Q: The target is a thioredoxin family protein from Bacteroidota, possibly a single domain of it: MGDKTEPLLLLDFQATWCEPCKWSEPVMEQVLRHFGDRIVLEKIDIDKFPERAREFHVLSVPTFVLLRDGKEIWRYRGFDSAPAMIRMMEPLLSV

The starting nanobody, numbered sequentially along its chain, is: DVQLVESGGGLVQPGGSLRLSCAASGDISGIKRMGWYRQAPGKQRELVATINNSGITNYADSVKGRFTISRDNAKNTVYLQMNSLRPEDTAVYYCNAIKRESPYIRRAYWGQGTLVTVSS

Predicted structure:
Amino acid sequence: MGDKTEPLLLLDFQATWCEPCKWSEPVMEQVLRHFGDRIVLEKIDIDKFPERAREFHVLSVPTFVLLRDGKEIWRYRGFDSAPAMIRMMEPLLSV
Amino acid sequence: DVQLVESGGGLVQPGGSLRLSCAASGDISGIKRMGWYRQAPGKQRELVATINNSGITNYADSVKGRFTISRDNAKNTVYLQMNSLRPEDTAVYYCNAIKRESPYIRRAYWGQGTLVTVSS
């Protein structure tokens, strides 16, 4: 049912002083290519938008938060290889 | 957790000086950098100065030559010496620490802020 699927929102909390955030970029590019139109990424700088970080209780970066209909269904602090990230996320995007 | 406590803010005339202090306590192992940010009313919070574990400093262009950051490792305290103060330096000054929690995770800690007012 591809024509009925709304993309999920993946929040990518980051900061300019966060070296691992930069290292995660090529990994997350691969993750986004795998899921295609099923997810949309929104990068959030926690220094520019501290209220957004507070809302989601984000204390460390990078932190990824996956939302369905505005509700958090998954999060991950840091990052792992693209296959590992995809393995974690695939079941969530199948439902 | 890391607790940061600032002190030394206040009212000062243009051309005057203040020295801010920030004491760090708690689980301070893994702190890689400490520094100062400031936020003036209606403006975004901006970086002022940083000092890393090797003593390397960095300054915003607007404060170079007037402000000096330093550290006392025995007391886990950083200082901001502010000279030749101007009205545009008026802001709440926040102490900040960046902690390495793992190779792939960084966390920022903030103090409560100390107000600096520069006016006649």
């Amino acid at each position: 049912m591809g024509d009925k699927t709304e993309p999920l929102l993946l929040l990518d909390f980051q900061a300019t002083w966060c070296e691992p955030c930069k290292w995660s970029e090529p990994v997350m590019e691969q993750v986004l290519r795998h899921f295609g139109d099923r997810i949309v990424l929104e990068k959030i700088d926690i220094d520019k938008f501290p209220e957004r970080a507070r809302e989601f209780h984000v204390l460390s970066v990078p932190t990824f938060v996956l939302l369905r209909d505005g509700k958090e269904i998954w999060r991950y602090r840091g990052f792992d290889s693209a296959p590992a990230m995809i393995r974690m996320m695939e079941p969530l995007l199948s439902v | 957790d890391v607790q940061l406590v600032e002190s030394g803010g206040g009212l000062v005339q243009p051309g005057g000086s203040l020295r801010l202090s920030c004491a760090a306590s708690g689980d301070i192992s893994g702190i890689k950098r400490m520094g100062w940010y400031r936020q003036a009313p209606g403006k975004q919070r901006e970086l002022v100065a940083t000092i890393n574990n090797s003593g390397i400093t960095n300054y915003a262009d607007s404060v170079k030559g007037r402000f000096t950051i330093s550290r006392d490792n025995a007391k886990n305290t950083v200082y901001l010496q502010m000279n030749s103060l101007r009205p545009e330096d008026t802001a709440v000054y926040y102490c900040n620490a960046i902690k390495r929690e793992s190779p792939y995770i960084r966390r920022a800690y903030w103090g409560q802020g100390t107000l600096v007012t520069v006016s006649s």

A: All structures and outcomes here are computed rather than measured, with each effect resting on how a structure prediction model scores the interface.

Q: What does Y104R+A108S do in the binder's CDR3?

A: It scores far below the parent sequence, and no reliable pose emerges. In the parent, Tyr104 rests against the target's Trp23 and Phe79, and Ala108 against its Trp17. Both replacements bring polar groups to aromatic surfaces, so either could be responsible.

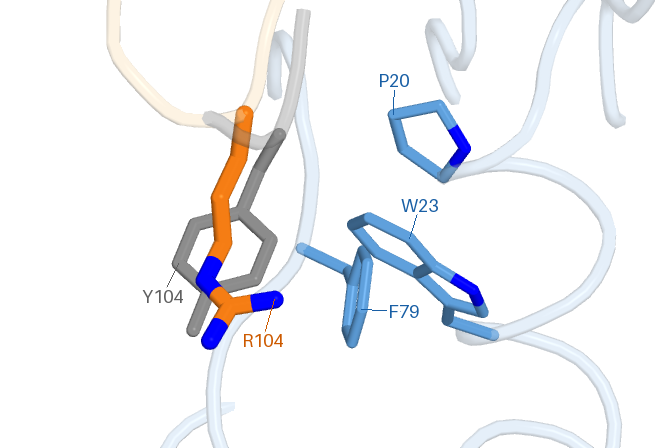
Y104R laid onto the parent's pose near target Pro20, Trp23 and Phe79, with the old side chain gray, the new one orange and target residues blue. Here and below, any dashes link polar atoms that lie close in one sampled model; the discussion ignores those that don't recur across predictions.

Q: And R33S+I98L, in CDR1 and CDR3?

A: This variant also falls far below the parent sequence and cannot be placed with confidence. Binder Ile98 packs against target Trp17, which Arg33 just grazes. Serine shortens one side chain and leucine moves the branch of the other, perhaps loosening the fit around that ring.

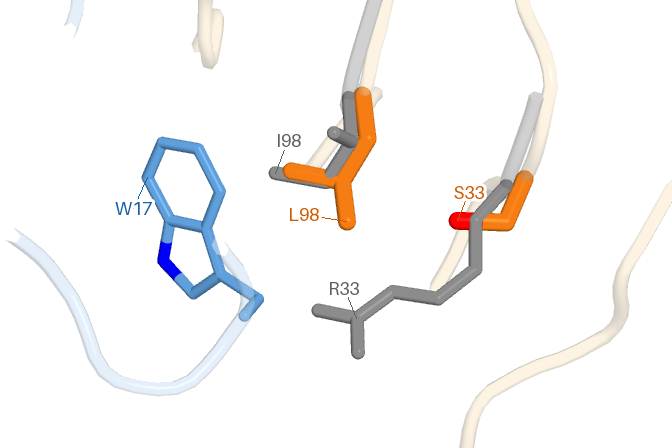
R33S+I98L overlaid on the parent's pose beside target Trp17.

Q: How does I98V+R107P fare?

A: It scores far below the parent sequence, with an uncertain pose. Valine offers target Trp17 one carbon fewer. Proline removes the long Arg107 side chain that lies against target Leu59 and Ser60, and also constrains the backbone. Their effects cannot be separated.

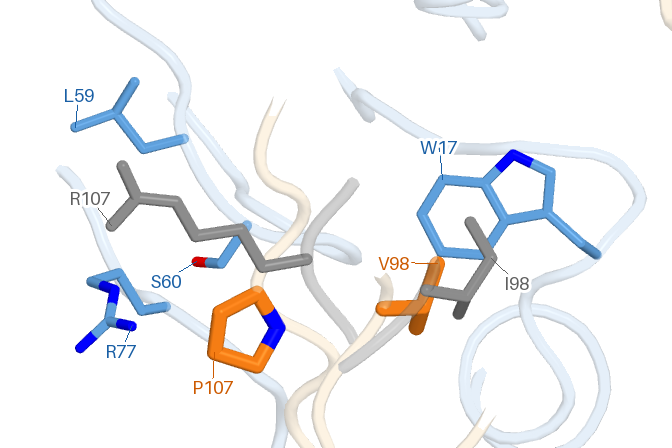
I98V+R107P with target Trp17, Leu59, Ser60 and Arg77.

Q: What about E101P alone?

A: The score drops far below that of the parent sequence. Binder Glu101 forms a salt bridge with target Arg77, and with proline there is no dependable pose. Losing the charge pair may matter, as may forcing a rigid residue into CDR3.

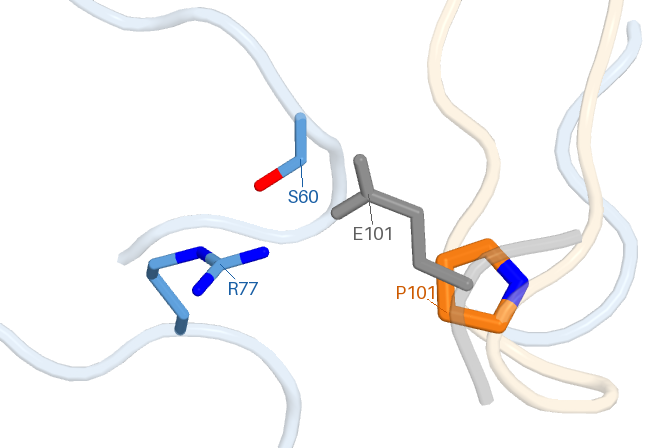
E101P superimposed on the parent's pose near target Ser60 and Arg77.

Q: What happens with Y104I+R107G?

A: It lands far below the parent sequence, again without a settled pose. Isoleucine keeps a hydrophobic group where Tyr104 meets target Trp23 and Phe79, but glycine leaves no side chain for target Leu59 and Ser60 and makes the loop more flexible. The pair says little about isoleucine by itself.

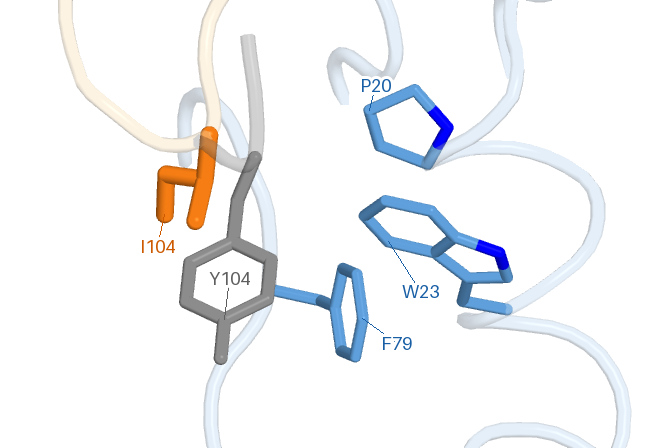
Y104I placed on the parent's pose by target Pro20, Trp23 and Phe79.

Q: And I98L+E101T?

A: That combination scores far below the parent sequence and leaves the binder's position unresolved. Leucine alters the shape presented to target Trp17, while neutral threonine cannot form a salt bridge with target Arg77. Both variants containing Leu98 do badly, but each carries a second replacement.

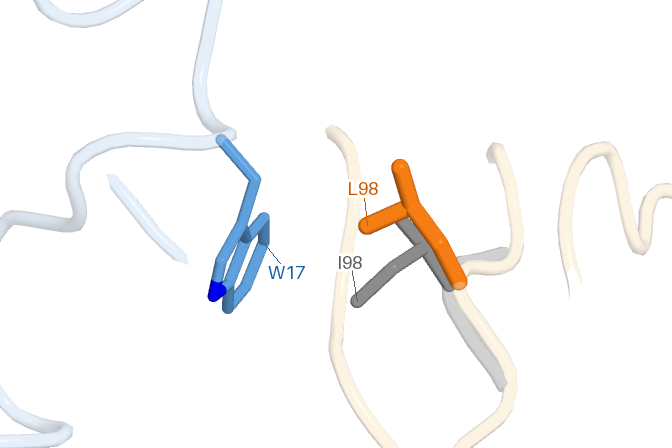
I98L overlaid on the parent's pose next to target Trp17.

Q: What does P103R do in CDR3?

A: It scores below the parent sequence, and its pose is unreliable. Binder Pro103 only brushes target Pro20 and Trp23, so little direct contact is at stake. Its ring may instead help shape the loop.

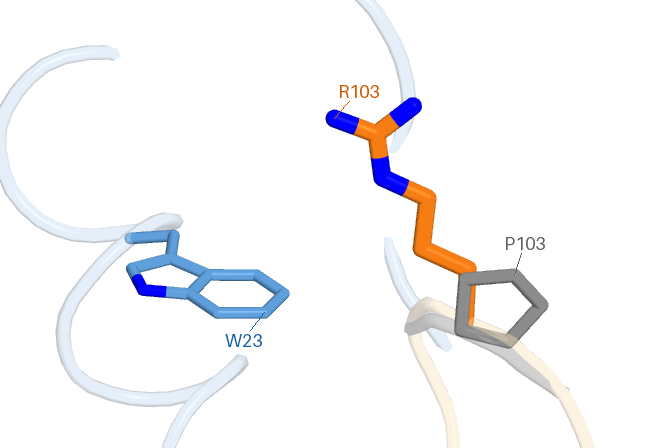
P103R beside target Trp23.

Q: How about N58D+Y104V, in CDR2 and CDR3?

A: This one scores above the parent sequence and takes its place. Binder position 58 has no stable target contact as either asparagine or aspartate. Val104 keeps the packing on target Phe79 but gives up tyrosine's contact with Trp23. A compact side chain may sit more easily here, though the contacts do not explain the gain and neither replacement appears alone.

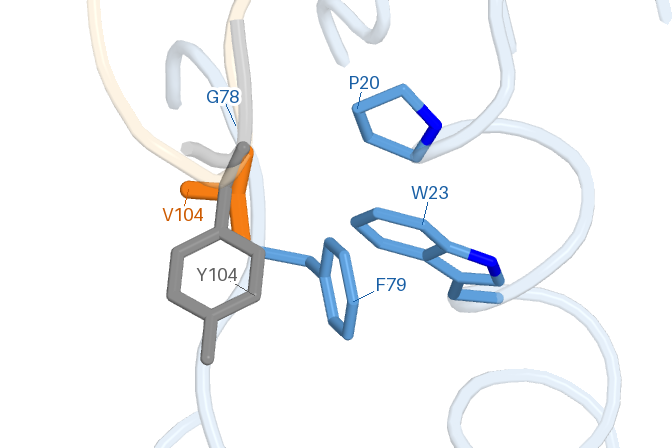
Y104V with target Pro20, Trp23, Gly78 and Phe79.

Q: What does P103R do in this new background?

A: Again it comes in below the parent sequence. This time there is a pose, in which Arg103 skims target Pro20 and Trp23 just as proline does. With the contacts so similar, a role for proline in loop shape remains a reasonable inference.

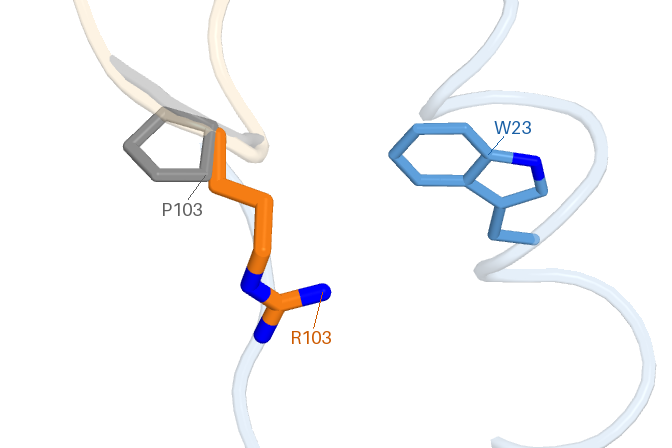
P103R in the new background, near target Trp23.

Q: And R106K+R107T in CDR3?

A: The pair scores far below the parent sequence, with no trustworthy pose. Binder Arg106 packs against target Trp17, Cys18 and Pro20 and makes a backbone-to-backbone hydrogen bond with Val61. Lysine preserves its charge, but that is not enough alongside Thr107, whose short, branched side chain may fit target Leu59 and Ser60 poorly.

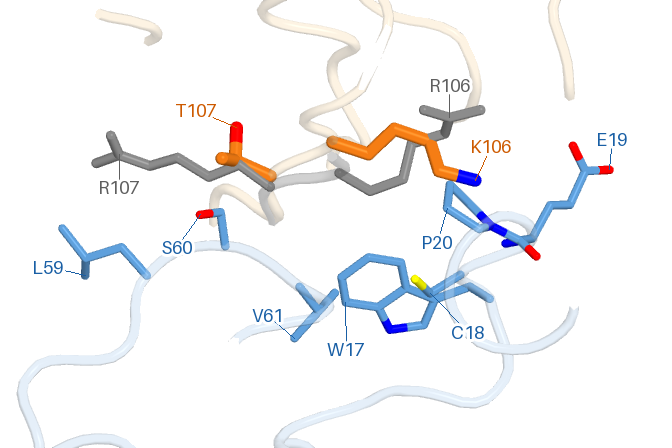
R106K+R107T laid onto the parent's pose among target Trp17, Cys18, Glu19, Pro20, Leu59, Ser60 and Val61.

Q: What comes of R33L by itself?

A: It falls far below the parent sequence, and the prediction finds no firm placement. In this parent, binder Arg33 packs against target Trp17. Arginine's long chain and flat, charged tip can lie along an aromatic ring, and leucine may lack the reach or charge to substitute.

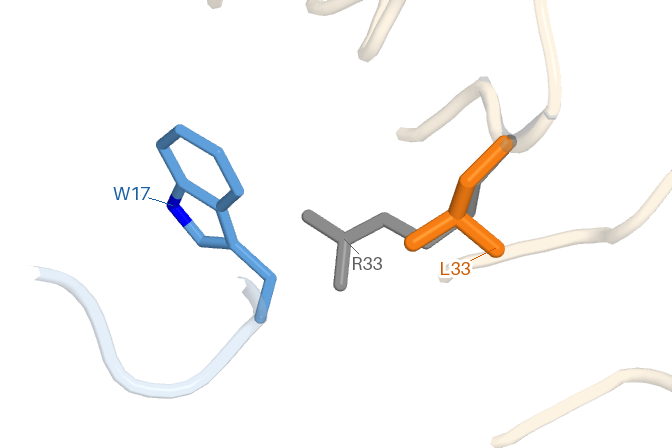
R33L superimposed on the parent's pose at target Trp17.

Q: What if the charge is reversed with E101R?

A: The variant scores below the parent sequence. The salt bridge to target Arg77 disappears, and Arg101 finds no lasting contact in its place. A positive residue is probably a poor neighbor for that arginine.

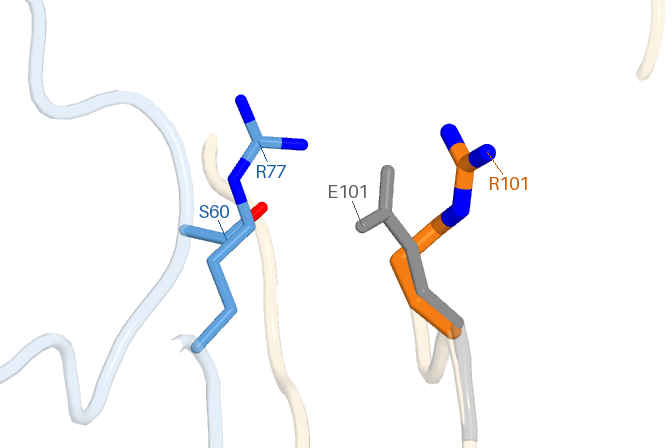
E101R near target Ser60 and Arg77.

Q: How does I98V+A108R turn out?

A: It ends up far below the parent sequence, without a credible pose. Both binder positions pack on target Trp17. Valine trims one contact while arginine puts a long, charged group at the other, and either could disturb the packing.

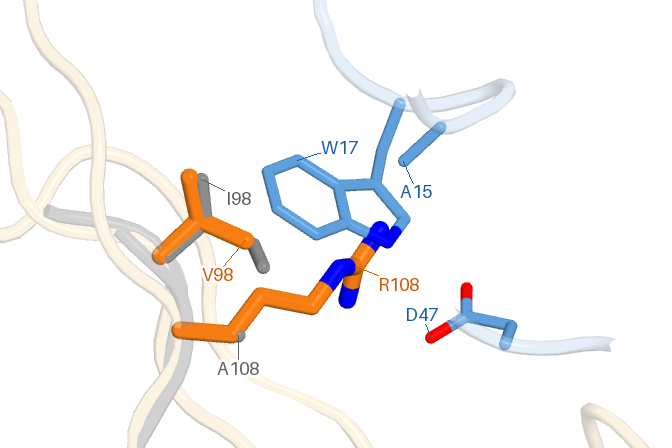
I98V+A108R placed on the parent's pose near target Ala15, Trp17 and Asp47.

Q: And I98N alone?

A: Its score is far below that of the parent sequence, and the pose becomes uncertain. Asparagine is close to isoleucine in size but polar. This single replacement suggests that target Trp17 needs a hydrophobic partner at binder position 98.

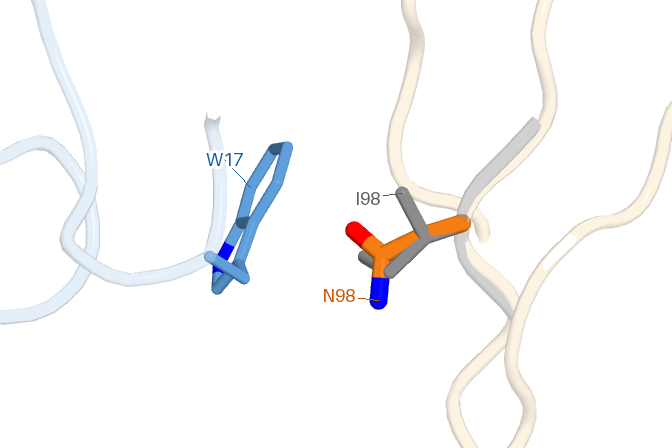
I98N overlaid on the parent's pose against target Trp17.

Q: What is the effect of R107H?

A: It scores below the parent sequence. Histidine still packs on target Leu59 and Ser60, and the binder's framework Tyr37 even gains packing and a hydrogen bond with target Asp47. The contacts do not account for the decline.

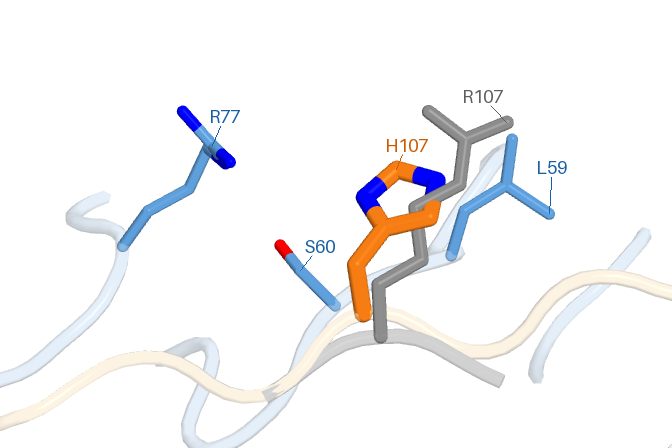
R107H with target Leu59, Ser60 and Arg77.

Q: What about A108I?

A: It scores far above the parent sequence and is carried forward. Where alanine touches only target Trp17, isoleucine also reaches Leu59 and Ser60, and its backbone hydrogen-bonds to that of Leu59. The larger hydrophobic side chain probably fills the space between these two target loops.

The surrounding contacts shift too. In the binder's framework, Tyr37 hydrogen-bonds to target Asp47 and Gln44 packs on target Pro50. In CDR3, Ile105 loses target Gly78 and Arg106 loses Trp17, while Arg107 leaves Ser60 and sits near the like charge of target Arg77.

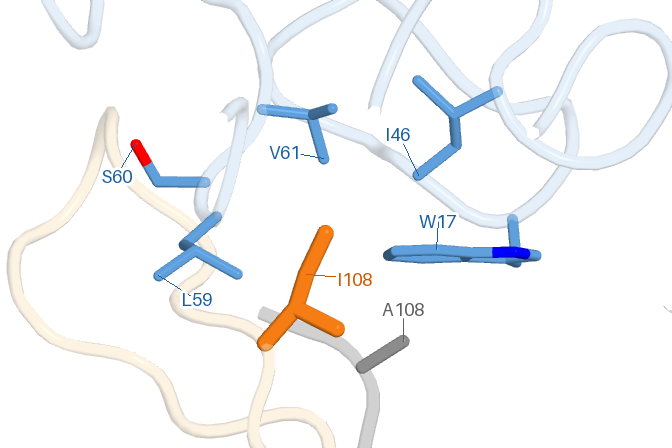
A108I among target Trp17, Ile46, Leu59, Ser60 and Val61.

Q: What does R106L+R107Q do from there?

A: It rises above the parent sequence, and both replacements are kept. Arg106 in the parent packs only on target Pro20, whereas Leu106 covers Trp17, Cys18 and Pro20 and retains the backbone hydrogen bond to Val61. Neutral Gln107 hydrogen-bonds to target Arg77 and the backbone of Leu59, and binder Val104 gains contact with target Gly78. Better nonpolar packing and relief of charge repulsion are both plausible causes, with their shares unknown.

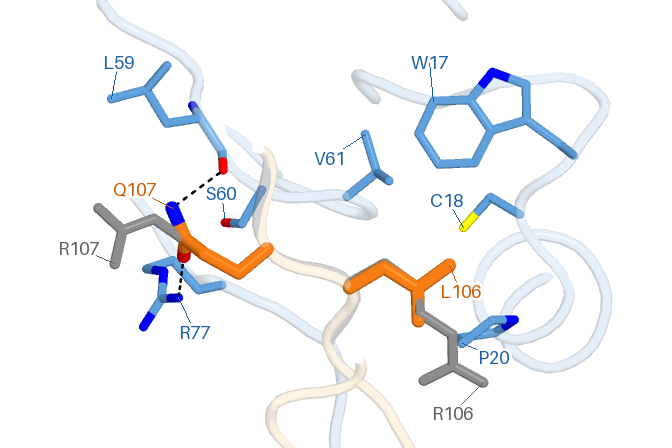
R106L+R107Q with target Trp17, Cys18, Pro20, Leu59, Ser60, Val61 and Arg77.

Q: And E101I+V104H?

A: It scores about level with the parent sequence, which stays in place. Ile101 gives up the salt bridge and hardly reaches target Arg77. His104 no longer packs on target Gly78, but stays against Phe79 and adds a hydrogen bond to its backbone. A loss and a gain may cancel, or both may be small. Either way, the salt bridge is dispensable in this combination.

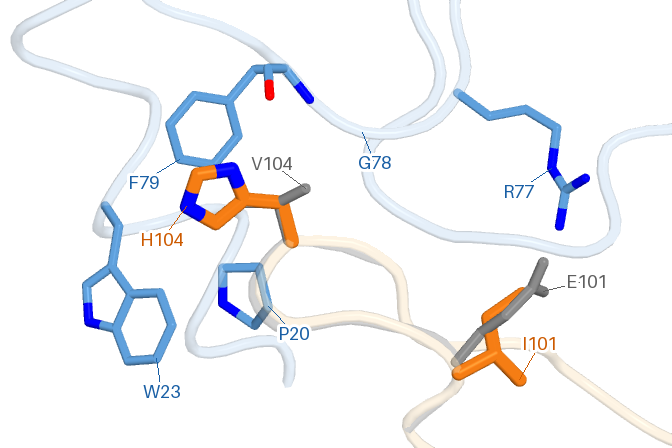
E101I+V104H near target Pro20, Trp23, Arg77, Gly78 and Phe79.

Q: How does I98M+I105Y compare?

A: It scores below the parent sequence. Met98 keeps target Trp17 and adds Ile46. Tyr105 packs on target Arg77 and hydrogen-bonds to it, but lacks isoleucine's contact with Gly78.

Elsewhere, binder Arg33 gains a salt bridge to target Asp47, and binder Leu47 packs on that same aspartate. Tyr37 shifts its packing from Asp47 to target Pro50, Gln44 loses Pro50, and Val104 loses Gly78. The new side chains may nudge the binder into a less favorable seating, though neither can be singled out.

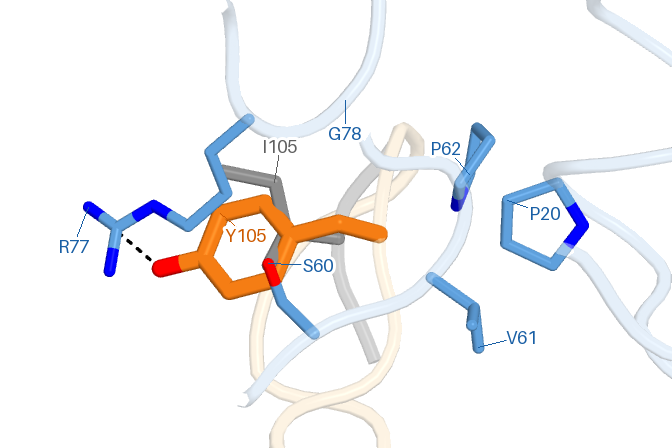
I105Y with target Pro20, Ser60, Val61, Pro62, Arg77 and Gly78.

Q: Which design is best overall?

A: The one carrying N58D+Y104V+R106L+R107Q+A108I, which scores far above the starting nanobody and has a confidently predicted interface: DVQLVESGGGLVQPGGSLRLSCAASGDISGIKRMGWYRQAPGKQRELVATINNSGITDYADSVKGRFTISRDNAKNTVYLQMNSLRPEDTAVYYCNAIKRESPVILQIYWGQGTLVTVSS

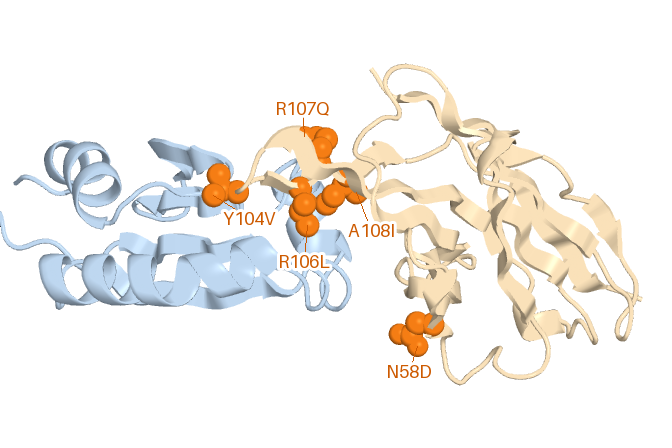
The final complex, with the target pale blue, the binder pale orange and side chains that differ from the start as orange spheres.

Q: What does this target want from a binder?

A: The predictions favor close, largely hydrophobic packing around target Trp17, supplied by binder Ile98, Leu106 and Ile108 together with Arg33. Isoleucine at 108 gives the clearest single gain. Binder positions 106 and 108 also anchor CDR3 through backbone hydrogen bonds to target Val61 and Leu59.

Near target Arg77, the favored design has a neutral hydrogen-bonding glutamine at 107 and a glutamate at 101, although that acid is not always required. Val104 and Ile105 cover the target's Arg77 to Phe79 stretch, with histidine at 104 tolerated in one pairing. Framework Tyr37 and Gln44 extend the interface to target Asp47 and Pro50.

The predictions disfavor polar asparagine at 98, leucine in place of Arg33, proline or arginine at 101, arginine in place of Pro103, and histidine at 107. Proline, glycine or threonine at 107 and serine or arginine at 108 are suspect, but appear only in pairs. Extra contacts alone do not assure stronger predicted binding, and the fit around Trp17 is the feature most worth preserving.